A leucine on one of the target's helices is the landmark of this site: in the starting model, side chains from all three loops of a nanobody gathered around it. The target is a NIPSNAP domain-containing protein from Actinomycetota. Every structure and outcome here was computed, and none has been tested at the bench.

The target sequence: MLLEIRRYTIVTGKRDEFIAWFESDVLPVMEAAGMRIVGQFVSDDDPDAFFYLRSFADTDERGRQYAAVYGSDLWKTTLAPYALALETDARVEVVTPTAGSALR

The starting nanobody: QVQLQESGGGLVQSGGSLRLSCAASRNISEDTPFGWYRQAPGNQRELVASIFAGGRTEYVDSVKGRFTISRDIAENTVYLQMNSLNPEDTAVYYCKGLEDSPDENNIYWGKGTQVTVSS

In silico complex, binder last:
């Protein structure tokens, strides 16, 4: 299993709007491509920070599911414009569970 | 990492024109979304023009008809042509790219270029 820990900084004052859009329009597209979305979260300390976690079986599956989502016409024409407008920064860590991890 | 570098800013009289360039350190795809943003002192950074897959462009109302975003895939460069400039256009202009790739952070900003429009 690979886990992506994704932190985004959202345009100030727009985080709730971004979450509504993400959950309404982005999550279904990612899940239809087979992506496993573990959850999405807001920062307690940073009012502009939004996180979500997604998992993949391996790097080959990750590559295929990336192509299915971000190579789609829906992403390119409809979703990417909103993402460009509202996401001001992104940090991504790709991590692997330890032997004792409950999330596997 | 993709590096973005803006150039072409400077001082120009009201009614004048400037062309900004944003050079990418790697090949850019025609599908990669790019935007030009600006930030005047004391203000938040704001999107002014965007270009998307298929060459579709979007502009904020205040620059429509005056600014044109374009890209040259062969040169790995995105442009902002700014015509009929007025003092309200004075700002630092930033280029931003959004690339959804497994190998990279997916948001890239340039360092900015100053545009000053004198009255």
């Amino acid at each position: 299993m690979l886990l992506e820990i994704r932190r985004y900084t959202i345009v100030t004052g727009k985080r709730d709007e971004f979450i509504a859009w993400f959950e309404s329009d982005v999550l279904p597209v990612m899940e239809a491509a087979g992506m496993r979305i573990v959850g999405q979260f807001v920062s307690d300390d940073d009012p502009d920070a939004f996180f979500y976690l997604r998992s993949f079986a391996d790097t080959d599956e990750r590559g295929r599911q990336y192509a299915a989502v971000y190579g789609s016409d829906l992403w390119k024409t409809t979703l990417a414009p909103y993402a460009l407008a509202l996401e001001t920064d992104a940090r991504v860590e790709v991590v692997t569970p330890t032997a004792g991890s409950a999330l596997r | 990492q993709v590096q973005l570098q803006e150039s072409g800013g400077g001082l120009v009289q009201s009614g004048g024109s400037l062309r900004l360039s944003c050079a990418a350190s790697r090949n850019i795809s025609e599908d990669t979304p790019f935007g030009w943003y600006r930030q005047a002192p004391g203000n938040q950074r704001e999107l002014v023009a965007s270009i998307f897959a298929g060459g579709r462009t979007e502009y904020v109302d205040s620059v429509k008809g005056r600014f044109t975003i374009s890209r040259d895939i062969a040169e790995n460069t995105v442009y902002l042509q700014m015509n009929s400039l007025n003092p309200e256009d004075t700002a630092v202009y930033y280029c931003k790219g959004l690339e959804d790739s497994p190998d990279e952070n997916n948001i890239y900003w340039g360092k900015g270029t100053q545009v000053t429009v004198s009255s």

We number residues sequentially along each chain, without an antibody numbering scheme. That leucine is the target's L84, and the binder's P33, F52, K96 and L98 lay against it. The binder's CDR3 also reached the target's aromatic Y66, Y70 and W75, and the stretch from E87 to A90. Each candidate was built on the best design so far, the incumbent, and compared with it.

## Candidate 1: R56H, L98T, N106H, I107V

The combination of R56H in CDR2 with L98T, N106H and I107V in CDR3 was evaluated for binding, and the predicted call was strongly unfavorable. Beforehand, R56 had hydrogen-bonded to the target's T77 backbone and N106 to its Y8, while L98 covered A83 and L84, and I107 lay along E87 to A90. The candidate could not be placed reliably, so we cannot blame any one edit. The starting design stayed.

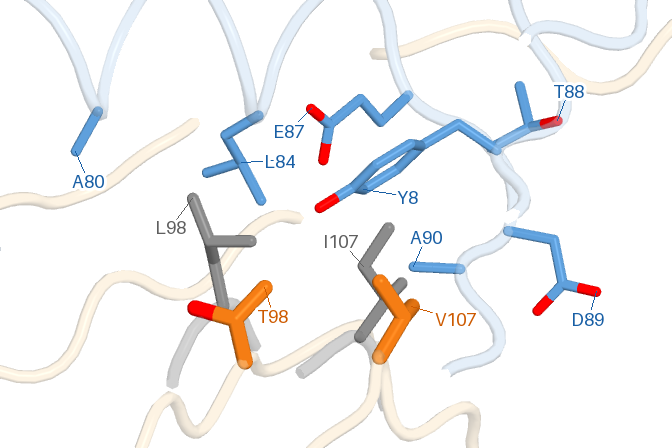
I107V and L98T near target Y8, L84 and E87 to A90, with old side chains gray, new ones orange and target residues blue. Here and below, any dashes link polar atoms that lie close in one sampled model; the text goes by what most predictions agree on, which may be fewer bonds.

## Candidate 2: E99Y

By the model's reckoning, the E99Y variant was a stronger binder than the incumbent. Neither side chain at this CDR3 position kept a steady hold on the target, although the binder's N105 now settled against target Y66. The effect may have come through loop shape or the loss of a negative charge; the contacts leave it open. E99Y was carried forward.

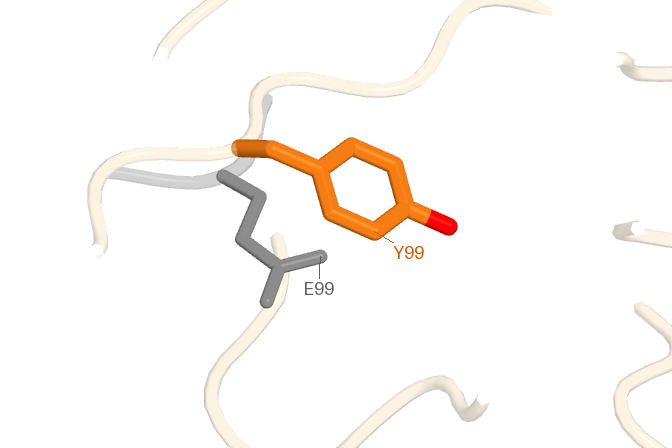
E99Y, with no target residue close enough to draw.

## Candidate 3: D100Y

With D100Y in CDR3, the binder was predicted to hold the target more tightly. The aspartate had touched target Y70 and hydrogen-bonded to W75. Tyrosine gave up that bond and rested against both rings, which plausibly suited an aromatic patch better than a carboxylate did. The binder's N105 also gained hydrogen bonds to target R6 and R54, and its I107 reached Y8. This became the incumbent.

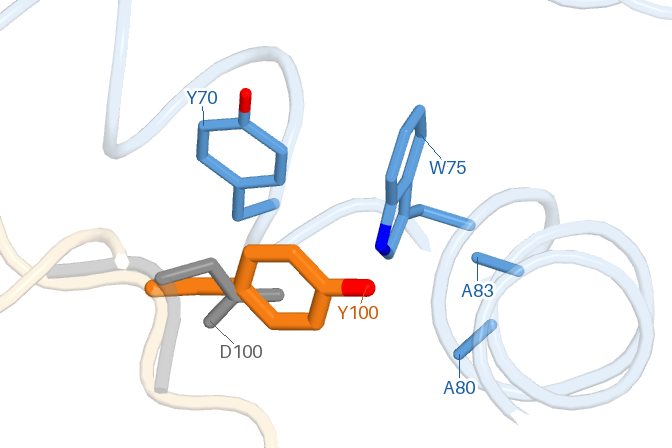
D100Y beside target Y70, W75, A80 and A83.

## Candidate 4: N105M

The N105M variant was modelled as a far worse binder than the incumbent. In CDR3, the asparagine side chain had hydrogen-bonded to target R6, R54 and Y66. Methionine kept only the backbone bond to R6 and spread across R6, Y66, Y70 and W75, while the binder's P102 lost its grip on R62 and Y66. The long side chain may have disturbed the seating of the loop, and we left it behind.

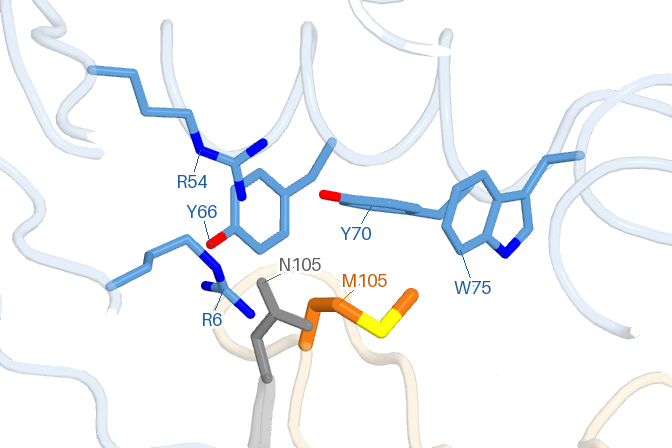
N105M among target R6, R54, Y66, Y70 and W75.

## Candidate 5: F34Q, A53T, R56G, L98R

For F34Q, A53T, R56G and L98R together, the computed verdict was a badly impaired binder. Position 34 in CDR1 still only grazed target L84. In CDR2, T53 added contact with target T77, but G56 lost the bond to its backbone. In CDR3, R98 traded nonpolar contact with target A83 and L84 for a salt bridge to E87, close to the like-charged R6. That trade is a plausible culprit, though it was not isolated. None of these edits was kept.

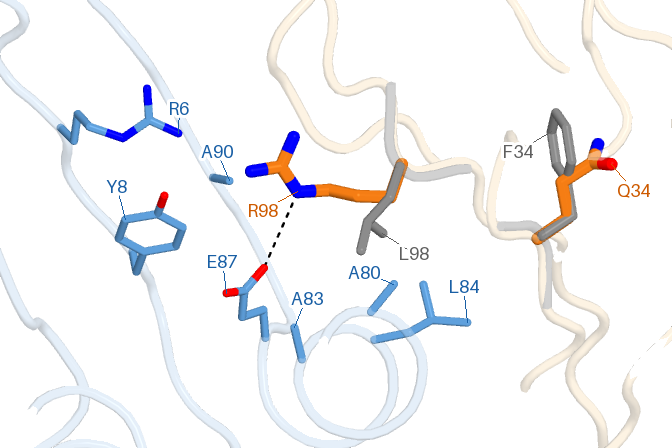
L98R and F34Q near target R6, A83, L84 and E87.

## Candidate 6: I107G

I107G was assessed next, and the predicted effect on binding was strongly unfavorable. This CDR3 isoleucine had covered target Y8 and E87 to A90, whereas glycine just brushed A90. The binder's K96 lost its bond to the L84 backbone, and new framework contacts from Q44 and L47 did not compensate. Removing the side chain probably took away an anchor and loosened the loop. Isoleucine stayed.

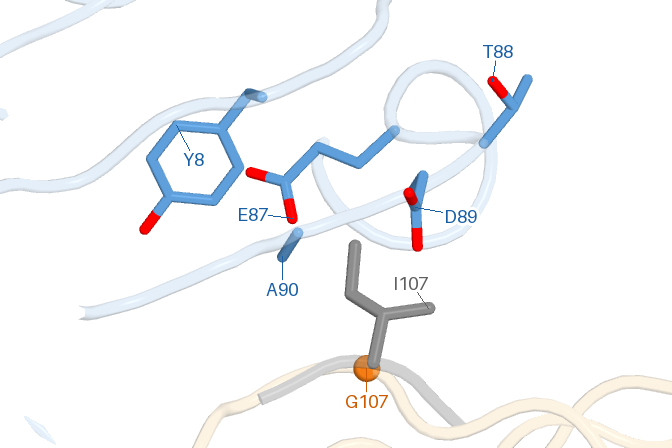
I107G against target Y8 and E87 to A90.

## Candidate 7: S50I

By the model's estimate, S50I made a much weaker binder than the incumbent. The CDR2 serine had scarcely reached target L84; isoleucine pressed against it, and the binder's N106 gained contact with A90. Those contacts do not explain the loss, though a branched side chain may have crowded an already occupied spot. The edit was dropped.

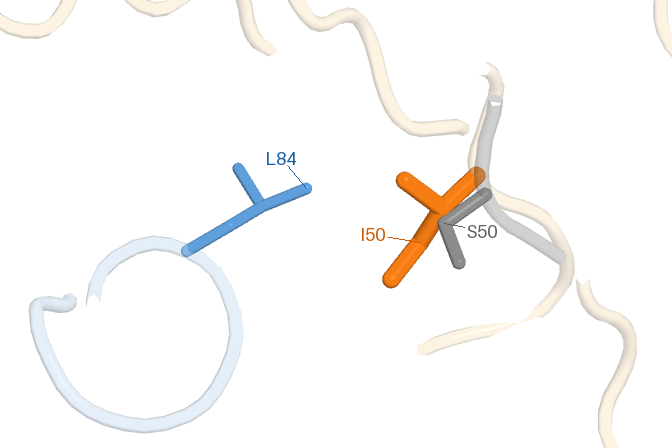
S50I next to target L84.

## Candidate 8: D103G, E104L, N105P, N106D

Once D103G, E104L, N105P and N106D were in place, the binder was expected to bind more tightly. In this CDR3 segment, D103 and E104 had made no lasting contact. Now the G103 backbone hydrogen-bonded to target E4 and Y66, and the L104 backbone to R6. P105 abandoned the asparagine's polar network and lay against target A90 and V92, which N106 had only skimmed. D106 formed a salt bridge with target R6 and a hydrogen bond to Y8, despite sitting near the acidic E87.

The binder's Y100 also gained a hydrogen bond to target W75. Flexible glycine and rigid proline may have reshaped the turn so that its backbone faced the target, but the credit belongs to the group. All four edits entered the incumbent.

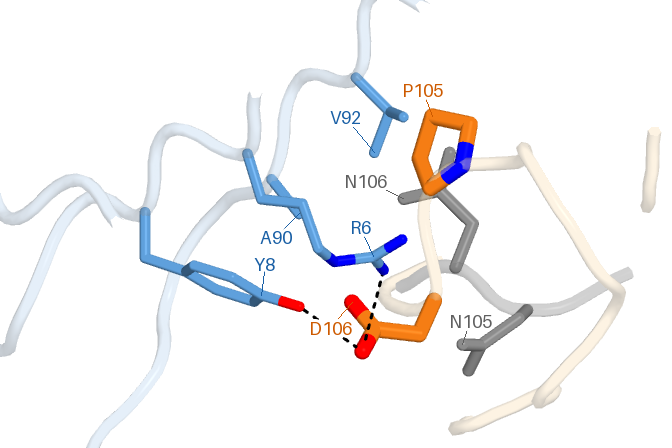
N105P and N106D near target R6, Y8, A90 and V92, with the old binder laid onto the new pose.

## Candidate 9: D106N

The D106N variant was predicted to be about as good a binder as the incumbent. Asparagine kept the contact and hydrogen bond with target Y8, lost the salt bridge to R6, and replaced the repulsion from E87 with a hydrogen bond. These changes may have cancelled, so the salt bridge appeared dispensable. Aspartate remained.

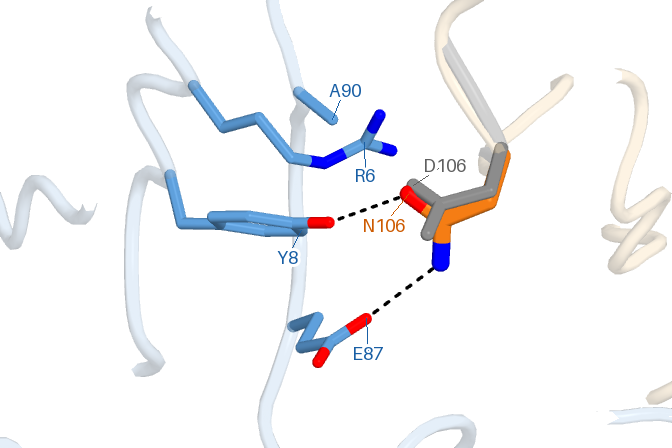
D106N among target R6, Y8, E87 and A90.

## Candidate 10: L98E

For L98E, the modelled verdict was a severely impaired binder. Leucine had rested on target A83 and L84; glutamate left them and brought its negative charge near E87. The whole pose shifted, with the binder's Y37 and K96 losing their bonds to the L84 backbone and its Q44 finding new partners. A charge seems ill suited to this nonpolar spot, and leucine was retained.

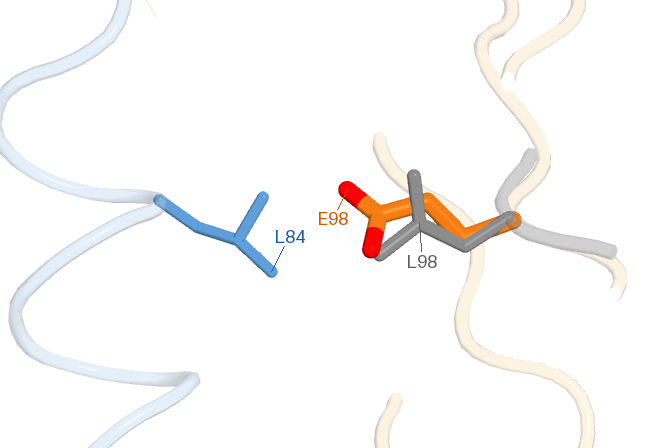
L98E near target L84, with the old binder laid onto the new pose.

## Candidate 11: K96H

When K96H was evaluated, the computed call on binding was unfavorable. From the base of CDR3, lysine had touched target L84 and hydrogen-bonded to the backbones of L84 and E87. Histidine preserved the L84 interactions but lost the bond to E87, probably because a shorter, stiffer side chain could not span both. Lysine stayed.

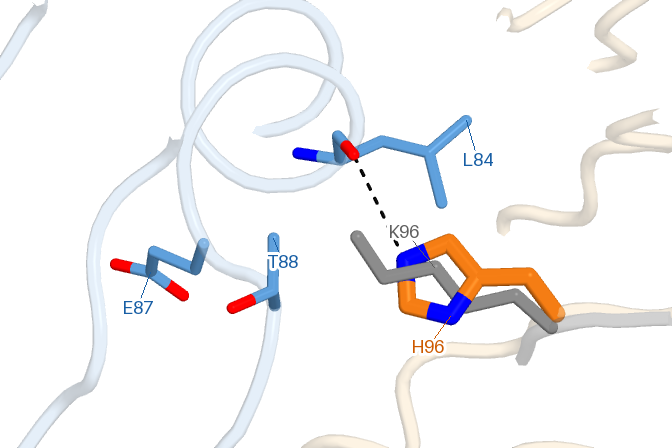
K96H beside target L84, E87 and T88.

## Candidate 12: Y100W

As the model saw it, Y100W bound about as well as the incumbent. Tryptophan still lay against target Y70 and W75 and extended to A80, but gave up the hydrogen bond to W75. Either aromatic side chain apparently satisfied this patch, and tyrosine was kept.

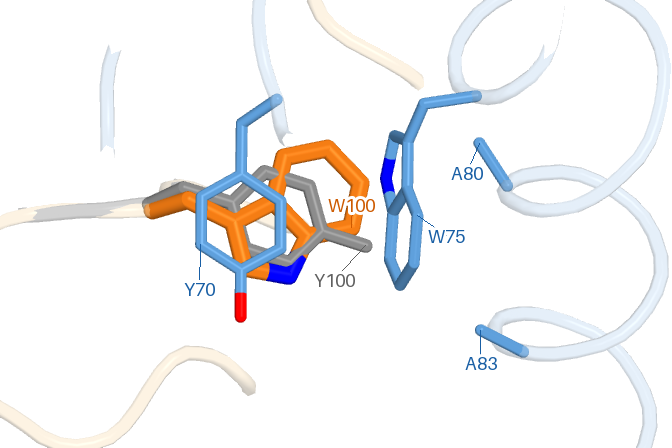
Y100W beside target Y70, W75, A80 and A83.

## Candidate 13: I107L

With I107L, the binder was expected to bind much as before. Leucine held on to target E87 and T88 while letting go of Y8, D89 and A90. Partial coverage by a nonpolar side chain seemed sufficient, and the incumbent was unchanged.

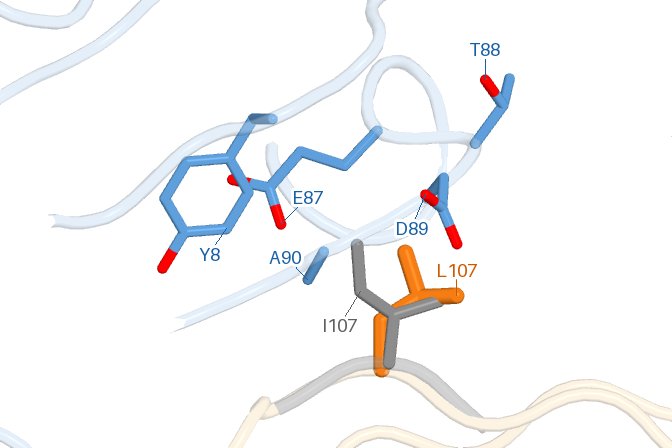
I107L along target Y8 and E87 to A90.

## Candidate 14: K96Y

The K96Y variant was predicted to be a far poorer binder than the incumbent. Where lysine had bridged the backbones of target L84 and E87, tyrosine left us with no trustworthy complex to inspect. Together with histidine, this suggests that the position suits a slender, flexible hydrogen-bond donor better than a ring. The edit was discarded.

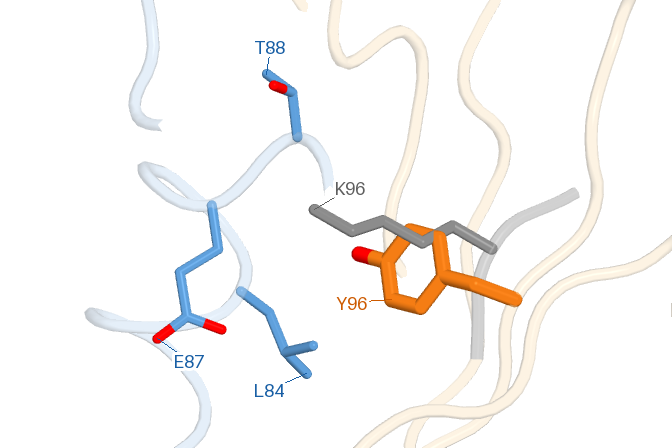
K96Y near target L84, E87 and T88.

## Candidate 15: I107V

For I107V alone, the computed verdict was a roughly equivalent binder. Valine retained target D89 and A90, the end of the strip that leucine had released, and lost Y8, E87 and T88. Comparing both with glycine, we can infer that some aliphatic bulk mattered more than its exact shape. Isoleucine remained.

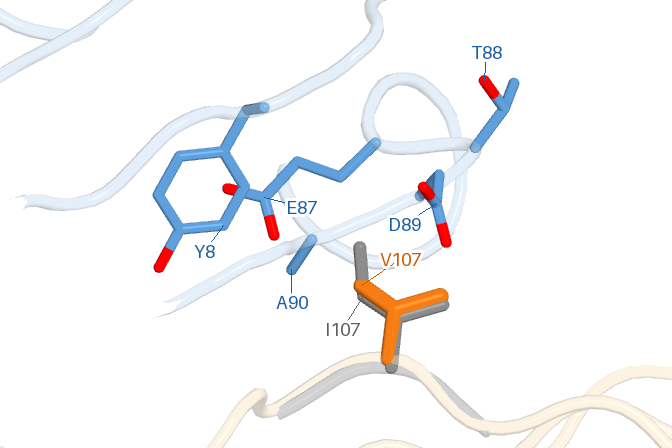
I107V along target Y8 and E87 to A90.

## Candidate 16: S50R

S50R was evaluated in the same way, and the predicted call was unfavorable. Arginine leaned on target L84, which serine had hardly met, but the binder's R56 lost its bond to the T77 backbone. As with isoleucine, extra bulk here may have upset the fit of CDR2. Serine stayed.

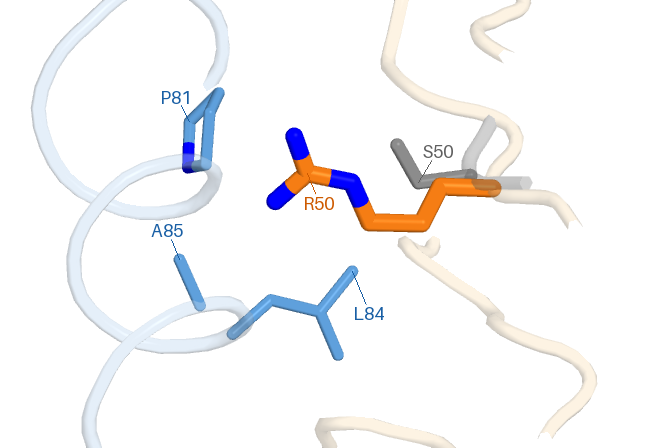
S50R near target P81, L84 and A85.

## Candidate 17: K96Y, Y100M, S101L, P102Q

By the model's reckoning, combining K96Y, Y100M, S101L and P102Q in CDR3 gave a much weaker binder. Besides the lysine's backbone bonds, the old residues had supplied Y100's hold on target Y70 and W75, S101's light touch on Y66, and P102's contact with R62 and Y66. No dependable pose emerged. K96Y had done the same alone, so we learned little about the other edits, and none was adopted.

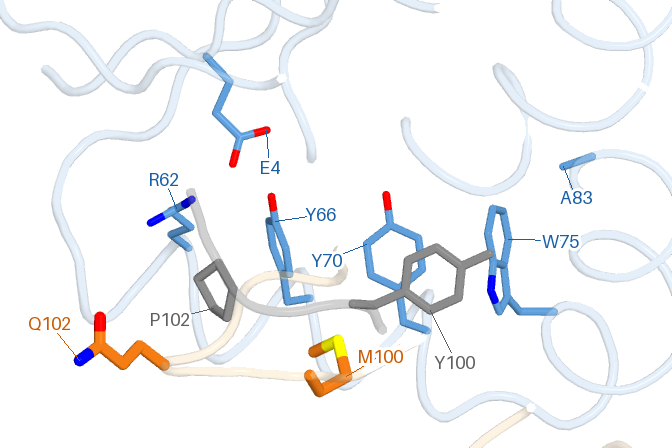
Y100M and P102Q near target R62, Y66, Y70 and W75.

## Candidate 18: L104K

With L104K, the binder was predicted to bind about as before. Both residues at this CDR3 position hydrogen-bonded to target R6 through the backbone, which probably explains why the side chain made little difference. The incumbent stood.

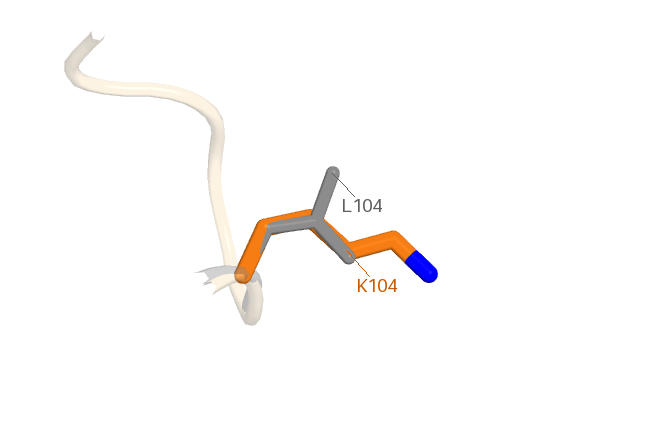
L104K, with no target residue near enough to draw.

## The design and its target

The best design overall was candidate 8, carrying E99Y, D100Y, D103G, E104L, N105P and N106D. It was predicted to bind far better than the start, with a confidently modelled interface.

Its sequence: QVQLQESGGGLVQSGGSLRLSCAASRNISEDTPFGWYRQAPGNQRELVASIFAGGRTEYVDSVKGRFTISRDIAENTVYLQMNSLNPEDTAVYYCKGLYYSPGLPDIYWGKGTQVTVSS

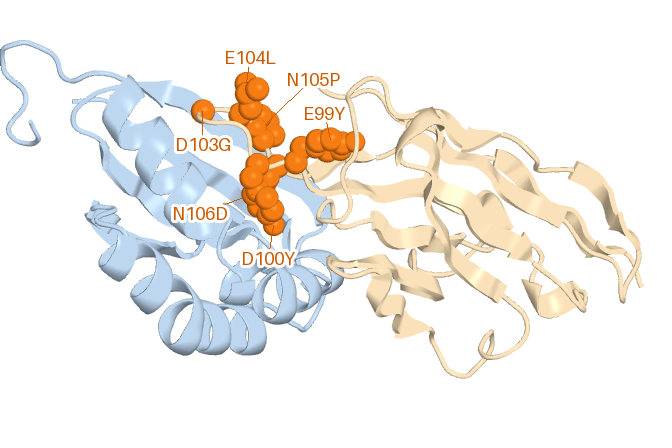
The whole final complex, with the target pale blue, the binder pale orange and side chains that differ from the start as orange spheres.

So what does this target want? Around its L84, the predictions favor the binder's nonpolar L98, a lysine at 96 reaching the L84 and E87 backbones, and a small serine at 50. The binder's D31, Y37, F52, A53, R56 and W109 completed the modelled interface, though none was varied alone.

Along CDR3, they favor tyrosine or tryptophan at 100 against target Y70 and W75, and isoleucine, leucine or valine at 107 along the E87 to A90 stretch. They also favor tyrosine over glutamate at 99, for unclear reasons. Between those anchors, the preferred turn had G103 and P105, offered its backbone to target E4, R6 and Y66, accepted leucine or lysine at 104, and placed aspartate or asparagine at 106 against target Y8.

The predictions argue against rings at binder position 96, charge at 98, bulk at 50, methionine at 105 and glycine at 107. At positions 50 and 105, touching more of the target still went with weaker predicted binding, so a new contact is worth judging by what it does to its neighbors.